Client: How does an antibody grip a site where charged side chains, which favor water, sit among greasy ones that favor burial? My target is inositol-phosphate phosphatase from Pentapetalae, possibly just one domain of it.

Target: MHLFTGVHGKGAFLNGKPIKVSSQSELVKSLLATEVGTKRDKSTVDATTNRINSLLFKVRSLRMTGSCALNLCGIACGRIDLFYLTGYGGPWDVAGGAVIVKEARGIIYDPSGKDFDITSQRVAASNPLLKEAFVEVLQQSE

Starting Fv: VH: EVKLLESGPGLVQPSQTLSLTCTVSGFSLTKYTVSWVRQPPGKGLEWIAAIWPDGDKEYNSALKSRLSINRDTSKSQVFLKMNSLQTEDTAIYFCTRTKENSGFTYWGPGTMVTVSS VL: DIQMTQSPPSLSASLGDKVTITCQASQDVFLNVAWYQQKPGKAPRQLIRYARLRSLGTPSRFSGSGSGRDFSFSISNVASEDIASYYCLQSDSLSTFGAGTKLEIK

The predicted pose of the binder on its target:
């Protein structure tokens, strides 16, 4: 069983063992996670596939799970290097994972590079080294 | 434009309390951490206290029993008090701004504090 | 509290040299190290953050490396304007500066 925990000022843990984000510094070597969502209208699918197509040339590989929370935990334990999502369901999907990422010494931000706003339904996460390069690519593919 | 400006008494006697004010502009104290850093003449830099966007406070452990940091967010001011001053507390005192763990990116010009009888 | 052991305490270099300054943390601080340049009578200026990232306006001849406990800061192609004291800072748990390195040019 995988239990991720994070308490402000106390660190992040997986099954009681301390965890931290990766130290990966190169976008082309990075594992990217995102979600495609369940909406299947043409404009949403086109935007998602265009974004994925653009990113495939910039990162080592792309991983999709069905969960924002699991991907944030993947960032926190160093299993993946980059995560972004637009259109998550609600603040509940992100709040716990954001604390865990921060306690694992990672950072949470808007895909535009602005400060994270839990109400925006937009989120990105990584270690501090990858943010600038990741934001640049995300802005270009949008 | 981000600015930080320290103000203080200049000269203080031993055993008295130091009161310093950092007046900031160009950013909100609810979004950025402000720290105090000091430098004795001819010596290195020493972090002494910080106040976080949520109001949490941190102190240099060697000085903690003598320090108090507070703020007035509506006036964009951060206050440092240090009790029981000694001559070794003579230094230039800087206030600084940071976000997350990026270190101190913006600095005030510093204010000299001399502790002598 | 985390100690930052910075070496060397002073350094003399010729123009065009490459110099390296090191800091060792007493415990794992991840990437949470910054490097500062301070010229006499001035406030410090941040050159490097997160161990490796150049801060805005930092010339490319300044670089940083490391993670965990061992960190390096290098100046390639040393110039006369690089005469200064240099400090590392950890900001993972509280904040702690290294003792500093004074760079002089011959």
């Amino acid at each position: 069983m995988h239990l991720f925990t994070g308490v402000h000022g106390k660190g992040a843990f997986l099954n009681g063992k301390p965890i931290k984000v990766s130290s990966q510094s190169e976008l082309v070597k990075s594992l990217l996670a995102t979600e495609v969502g369940t909406k299947r209208d043409k404009s949403t699918v086109d935007a998602t596939t265009n974004r994925i197509n653009s990113l495939l040339f910039k990162v080592r590989s792309l991983r999709m799970t069905g969960s924002c929370a699991l991907n944030l935990c993947g960032i926190a334990c160093g299993r993946i290097d980059l995560f972004y999502l637009t259109g998550y369901g609600g603040p509940w999907d992100v709040a716990g994972g954001a604390v865990i990422v921060k306690e694992a010494r990672g950072i949470i931000y808007d895909p535009s590079g602005k400060d994270f706003d839990i109400t925006s339904q937009r989120v990105a996460a990584s270690n501090p080294l990858l943010k600038e390069a990741f934001v640049e690519v995300l802005q270009q593919s949008e | 434009e981000v600015k930080l400006l320290e103000s203080g008494p200049g000269l203080v006697q031993p055993s008295q309390t130091l009161s310093l004010t950092c007046t900031v502009s160009g950013f909100s104290l609810t979004k950025y951490t402000v720290s105090w850093v000091r430098q004795p003449p001819g010596k290195g830099l020493e972090w002494i206290a910080a106040i976080w966007p949520d109001g949490d406070k941190e102190y240099n452990s060697a000085l903690k029993s003598r320090l108090s940091i507070n703020r007035d967010t509506s006036k964009s001011q951060v206050f440092l008090k240090m009790n029981s001053l000694q001559t070794e507390d003579t230094a230039i005192y800087f206030c600084t701004r940071t976000k997350e763990n990026s270190g101190f990116t913006y600095w005030g010009p510093g204010t000299m504090v001399t502790v002598s009888s | 509290d985390i100690q930052m052991t910075q070496s060397p305490p002073s350094l003399s270099a010729s123009l065009g040299d490459k110099v390296t300054i090191t800091c060792q943390a007493s415990q794992d601080v991840f990437l949470n190290v910054a490097w500062y340049q301070q010229k006499p009578g001035k406030a410090p200026r941040q050159l490097i953050r997160y161990a490796r990232l150049r801060s805005l306006g930092t010339p490319s001849r300044f670089s940083g490396s490391g993670s965990g406990r061992d960190f390096s800061f290098s100046i390639s192609n040393v110039a006369s304007e690089d005469i200064a004291s240099y400090y590392c800072l950890q900001s993972d748990s509280l904040s702690t500066f290294g003792a500093g390195t004074k760079l002089e040019i011959k």

Consultant: It has to suit both chemistries at once. All structures and binding changes here are computed predictions, not observations. H: and L: mark the antibody's heavy and light chains, each numbered sequentially; target residues have no prefix.

Initially, H:Lys99, L:Asp28 and L:Asp92 form salt bridges with the target's Asp115, Lys20 and Arg105, respectively, all in loops. Other side chains rest against Val21, the strand residue Ile107, and the helical Pro128 and Leu129. Each variant is compared with the baseline, the best design so far.

Client: What does H:p.Asp56Thr do? That CDR-H2 aspartate only grazes His8.

Consultant: It is predicted to strengthen binding, and becomes the baseline. Threonine touches His8 just as lightly, so the contacts don't explain the gain.

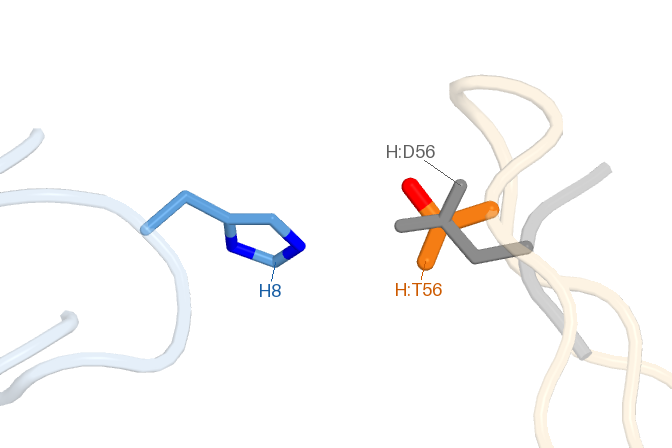
H:p.Asp56Thr beside His8, with the old side chain gray, the new one orange and target residues blue. These views use one predicted model apiece and draw its polar contacts as dashes; the description keeps to bonds found in a majority of the models.

Client: And L:p.Asn32Pro, where the CDR-L1 asparagine brushes Arg105?

Consultant: The modelled interaction gets much weaker, so asparagine stays. No reliable binding arrangement emerges. Proline restricts the backbone and lacks an amide hydrogen, so it may distort a loop carrying several contact residues.

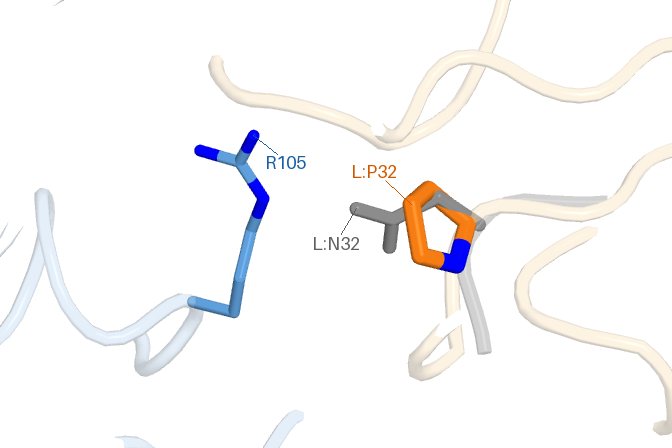
L:p.Asn32Pro with the target's Arg105.

Client: In CDR-H1, H:Tyr32 makes marginal contact with Asp115. What about H:p.Tyr32Arg?

Consultant: This variant is more likely to bind, by the model, and is carried forward. Arginine forms a salt bridge with Asp115. Its long, positive side chain probably suits that carboxylate better than a neutral ring does.

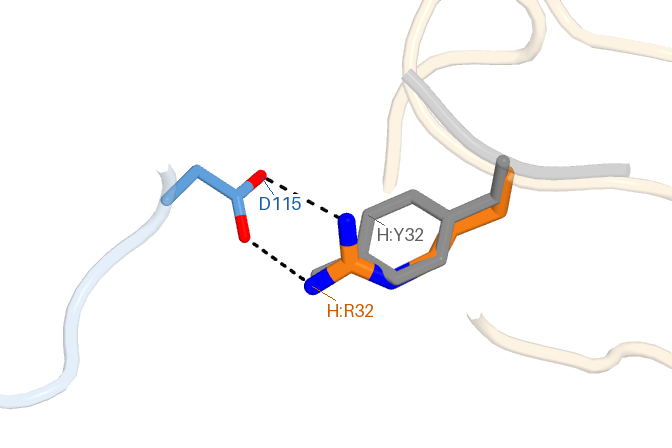
H:p.Tyr32Arg with the target's Asp115.

Client: L:Phe30 in CDR-L1 lies against Lys20, Val21 and Arg105. How does L:p.Phe30Leu fare?

Consultant: It is predicted to weaken binding greatly and is dropped. The antibody can no longer be placed with confidence. Leucine is hydrophobic too, but may lack the broad, flat face needed to cover valine and the carbon stems of lysine and arginine.

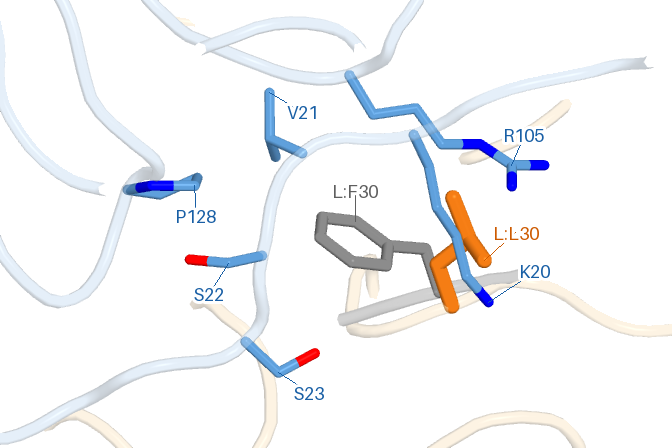
L:p.Phe30Leu laid onto the baseline's pose, near Lys20, Val21, Arg105 and Pro128.

Client: What about L:p.Phe30Tyr, at that same patch?

Consultant: Predicted binding is about unchanged, so the baseline keeps phenylalanine. Tyrosine sits against Val21, Arg105 and Pro128 and hydrogen-bonds to the Ser22 backbone. The ring seems to preserve the fit, while the new bond may only repay the cost of taking the hydroxyl out of water.

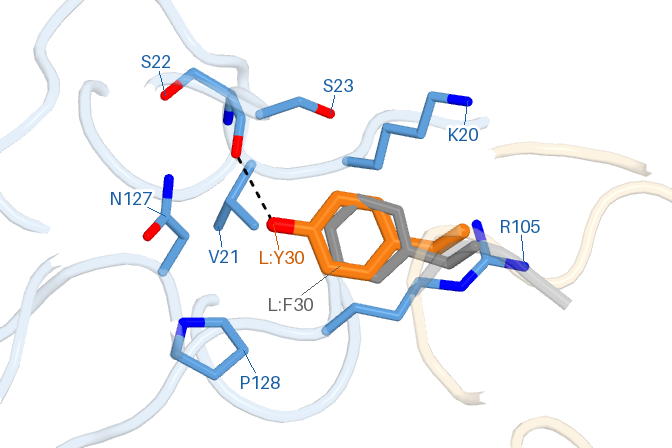
L:p.Phe30Tyr among target residues including Val21, Ser22, Arg105 and Pro128.

Client: L:p.Tyr50Leu replaces a CDR-L2 tyrosine resting on Pro128. What follows?

Consultant: By the model, binding becomes far less likely, and tyrosine is retained. There is no dependable complex to inspect. Aromatic faces often stack well on proline, which leucine probably cannot imitate.

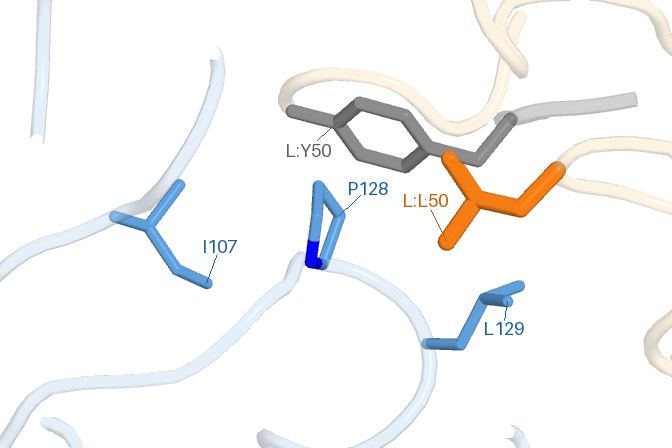
L:p.Tyr50Leu with Ile107, Pro128 and Leu129.

Client: Back at the ring covering Lys20, Val21 and Arg105, what does L:p.Phe30Asn do?

Consultant: The modelled interaction gets far weaker, leaving the baseline as it is. The new contacts are uncertain, but a small polar amide is presumably a poor substitute for a wide nonpolar surface.

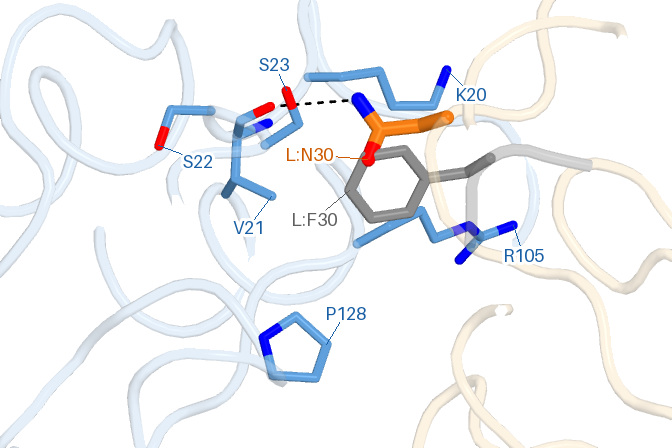
L:p.Phe30Asn near Lys20, Val21, Arg105 and Pro128.

Client: H:Glu100 in CDR-H3 leans on Ile107. What happens with H:p.Glu100Phe?

Consultant: It is predicted to weaken binding sharply and is set aside, with no trustworthy pose. A hydrophobic neighbor doesn't guarantee room for a ring. Phenylalanine may be too bulky, or the loop may need the acid.

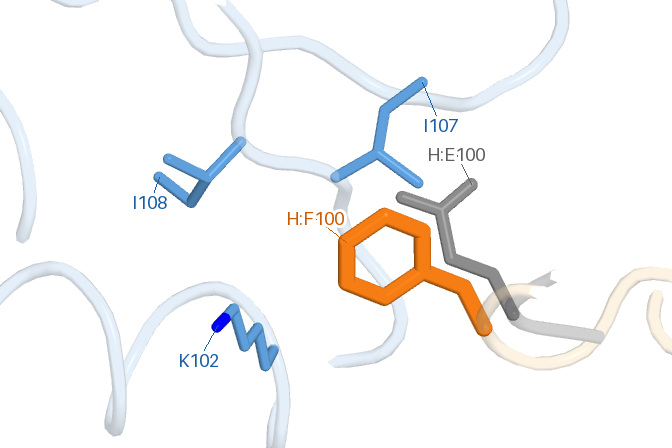
H:p.Glu100Phe with Lys102, Ile107 and Ile108.

Client: H:p.Asp54Lys reverses a CDR-H2 charge that just reaches His8. Does it matter?

Consultant: Modelled binding holds about level, and aspartate stays. Lysine finds no lasting target contact, suggesting that this position is peripheral.

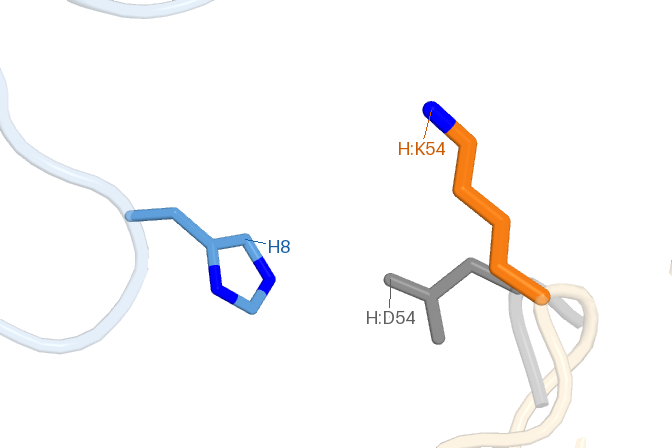
H:p.Asp54Lys with the target's His8.

Client: Nearby, H:Trp52 has no consistent contact with the target. What about H:p.Trp52Asp?

Consultant: The modelled interaction gets stronger, and this variant becomes the baseline. Aspartate has no consistent partner either, so contacts offer no explanation. An indirect effect on loop shape or charge is possible.

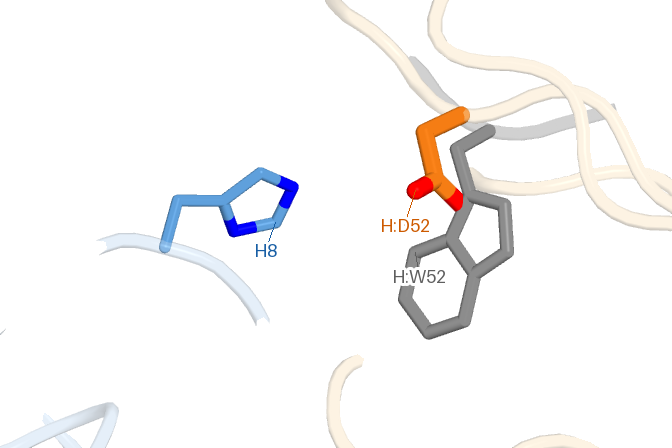
H:p.Trp52Asp with the target's His8.

Client: H:p.Arg32Thr/L:p.Phe30Ile changes both the arginine paired with Asp115 and the ring on Lys20, Val21 and Arg105. What is the result?

Consultant: That variant is much less likely to bind, by the model, and neither mutation is kept. Its placement is unresolved. Losing the salt bridge and losing the ring could both hurt, but their shares cannot be separated.

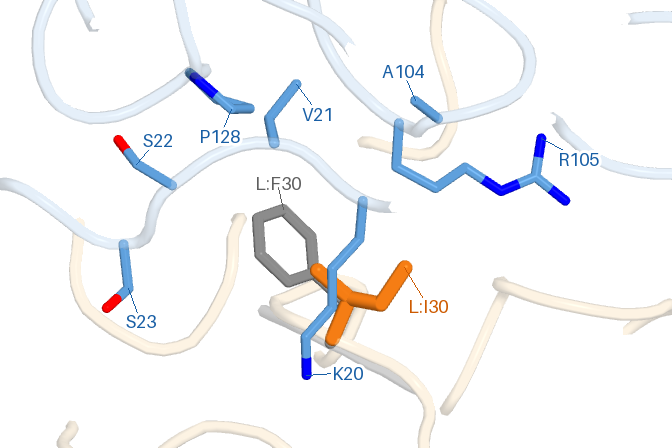
L:p.Phe30Ile near Lys20, Val21, Arg105 and Pro128.

Client: And H:p.Thr98Ser/H:p.Glu100Asp in CDR-H3? The threonine has no regular target partner, while the glutamate meets Ile107.

Consultant: The pair is predicted to strengthen binding, and both enter the baseline. Serine likewise lacks a partner, and aspartate still meets Ile107. Smaller side chains may let the loop settle better, but neither mutation can take the credit alone.

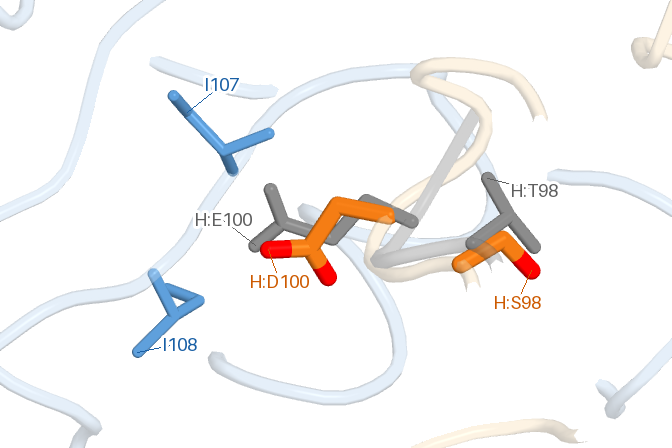
H:p.Thr98Ser/H:p.Glu100Asp with Ile107 and Ile108.

Client: How about H:p.Asp100Thr/L:p.Tyr50Glu, replacing the residues on Ile107 and Pro128, respectively?

Consultant: The modelled interaction becomes much weaker, so both are discarded. No convincing complex forms. Removing the ring from Pro128 is a plausible cause, as with leucine there, though the heavy-chain mutation may contribute.

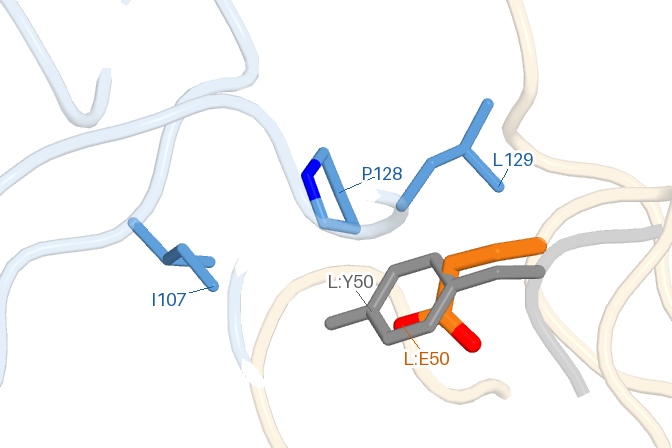
L:p.Tyr50Glu with Ile107, Pro128 and Leu129.

Client: L:Asp28 in CDR-L1 bridges to Lys20 and has a backbone hydrogen bond with Arg105; L:Asp92 in CDR-L3 bridges to Arg105. What does L:p.Asp28Asn/L:p.Asp92Trp do?

Consultant: It is predicted to weaken binding severely, and both aspartates remain. The model cannot settle on a pose. Two positive target residues probably lose their countercharges, and tryptophan may add crowding, but the mutations are only assessed together.

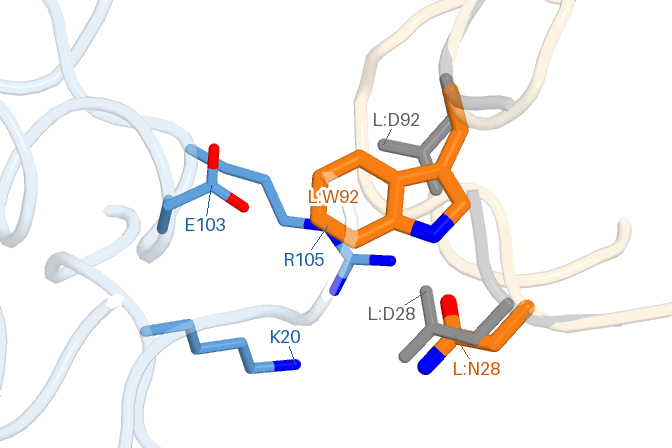
L:p.Asp28Asn/L:p.Asp92Trp laid onto the baseline's pose, with Lys20, Glu103 and Arg105.

Client: L:Leu53 in CDR-L2 nestles against Leu129. What about L:p.Leu53Gln?

Consultant: Binding is less likely, by the model, so leucine stays. Glutamine hydrogen-bonds to the Leu129 backbone, which apparently doesn't make up for the lost hydrophobic contact between leucines.

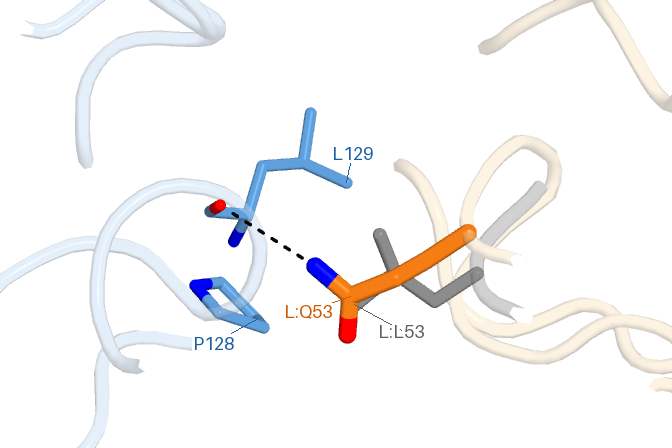
L:p.Leu53Gln with Pro128 and Leu129.

Client: What comes of H:p.Thr105Met, at a CDR-H3 position without persistent target contact?

Consultant: Predicted binding hardly moves, and the mutation isn't adopted. Methionine doesn't engage the target either, which probably explains the indifference.

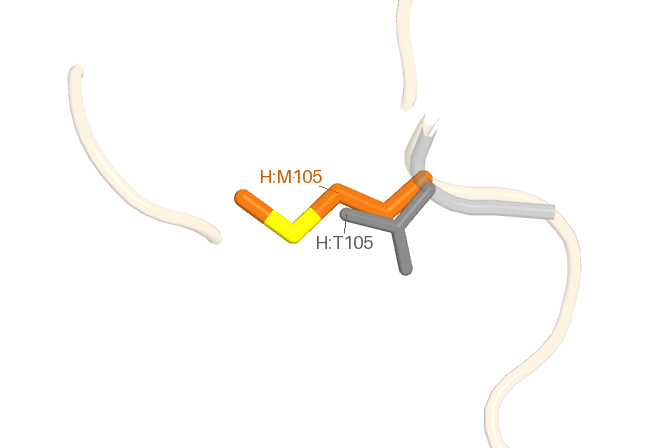
H:p.Thr105Met, with no target residue close enough to draw.

Client: And L:p.Arg52Ser, where the CDR-L2 arginine lies along Leu129?

Consultant: The modelled interaction stays about the same, and the baseline keeps arginine. Serine only skims Leu129, and the backbone hydrogen bond between L:Asp28 and Arg105 disappears. Neither that bond nor the arginine's packing appears essential.

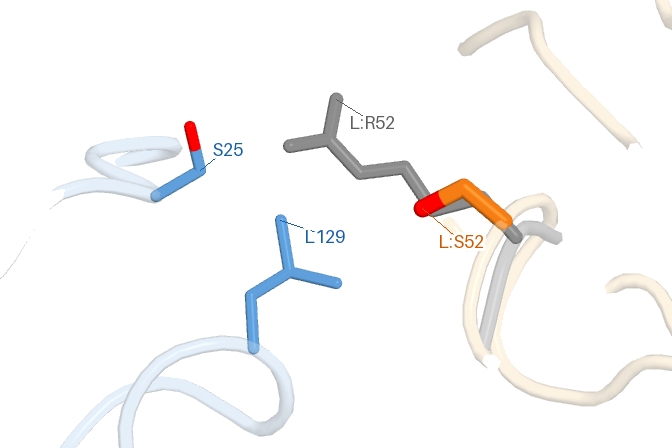
L:p.Arg52Ser with Ser25 and Leu129.

Client: Which design comes out best overall?

Consultant: The one carrying H:p.Tyr32Arg/H:p.Trp52Asp/H:p.Asp56Thr/H:p.Thr98Ser/H:p.Glu100Asp. By the model it is far more likely to bind than the starting Fv, although confidence in its interface is only moderate.

Its sequence: VH: EVKLLESGPGLVQPSQTLSLTCTVSGFSLTKRTVSWVRQPPGKGLEWIAAIDPDGTKEYNSALKSRLSINRDTSKSQVFLKMNSLQTEDTAIYFCTRSKDNSGFTYWGPGTMVTVSS VL: DIQMTQSPPSLSASLGDKVTITCQASQDVFLNVAWYQQKPGKAPRQLIRYARLRSLGTPSRFSGSGSGRDFSFSISNVASEDIASYYCLQSDSLSTFGAGTKLEIK

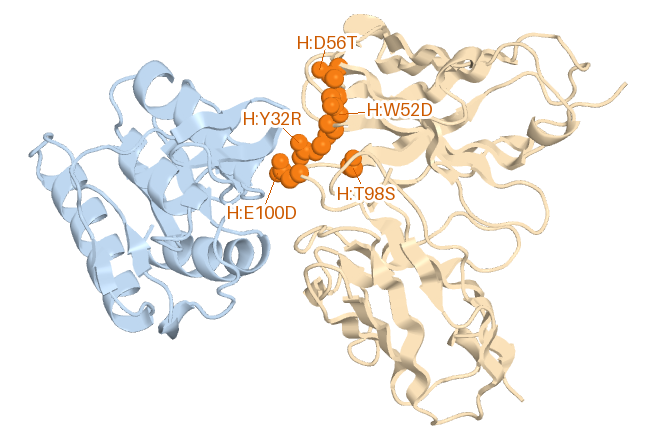
The whole final complex, with the target pale blue, the binder pale orange and side chains that differ from the start as orange spheres.

Client: So what does this target want from a binder?

Consultant: The predictions favor light-chain packing flanked by matched charges. That means phenylalanine or tyrosine at L:30 against Val21 and Arg105, the ring of L:Tyr50 on Pro128, and hydrophobic L:Leu53 on Leu129. L:Leu31 also covers Leu129 but is never varied, while L:52 tolerates a small serine.

For charge, they favor H:Arg32 opposite Asp115, and keeping L:Asp28 and L:Asp92 opposite Lys20 and Arg105, with those two assessed only as a pair. Beside Ile107 they favor an acidic side chain at H:100, best as aspartate together with H:Ser98. H:Asp52 and H:Thr56 help in the model for reasons the contacts leave open.

They argue against nonaromatic replacements at L:30 or L:50, proline at L:32, a bulky ring at H:100, removing both of those light-chain acids, and trading the leucine packing at L:53 for a hydrogen bond.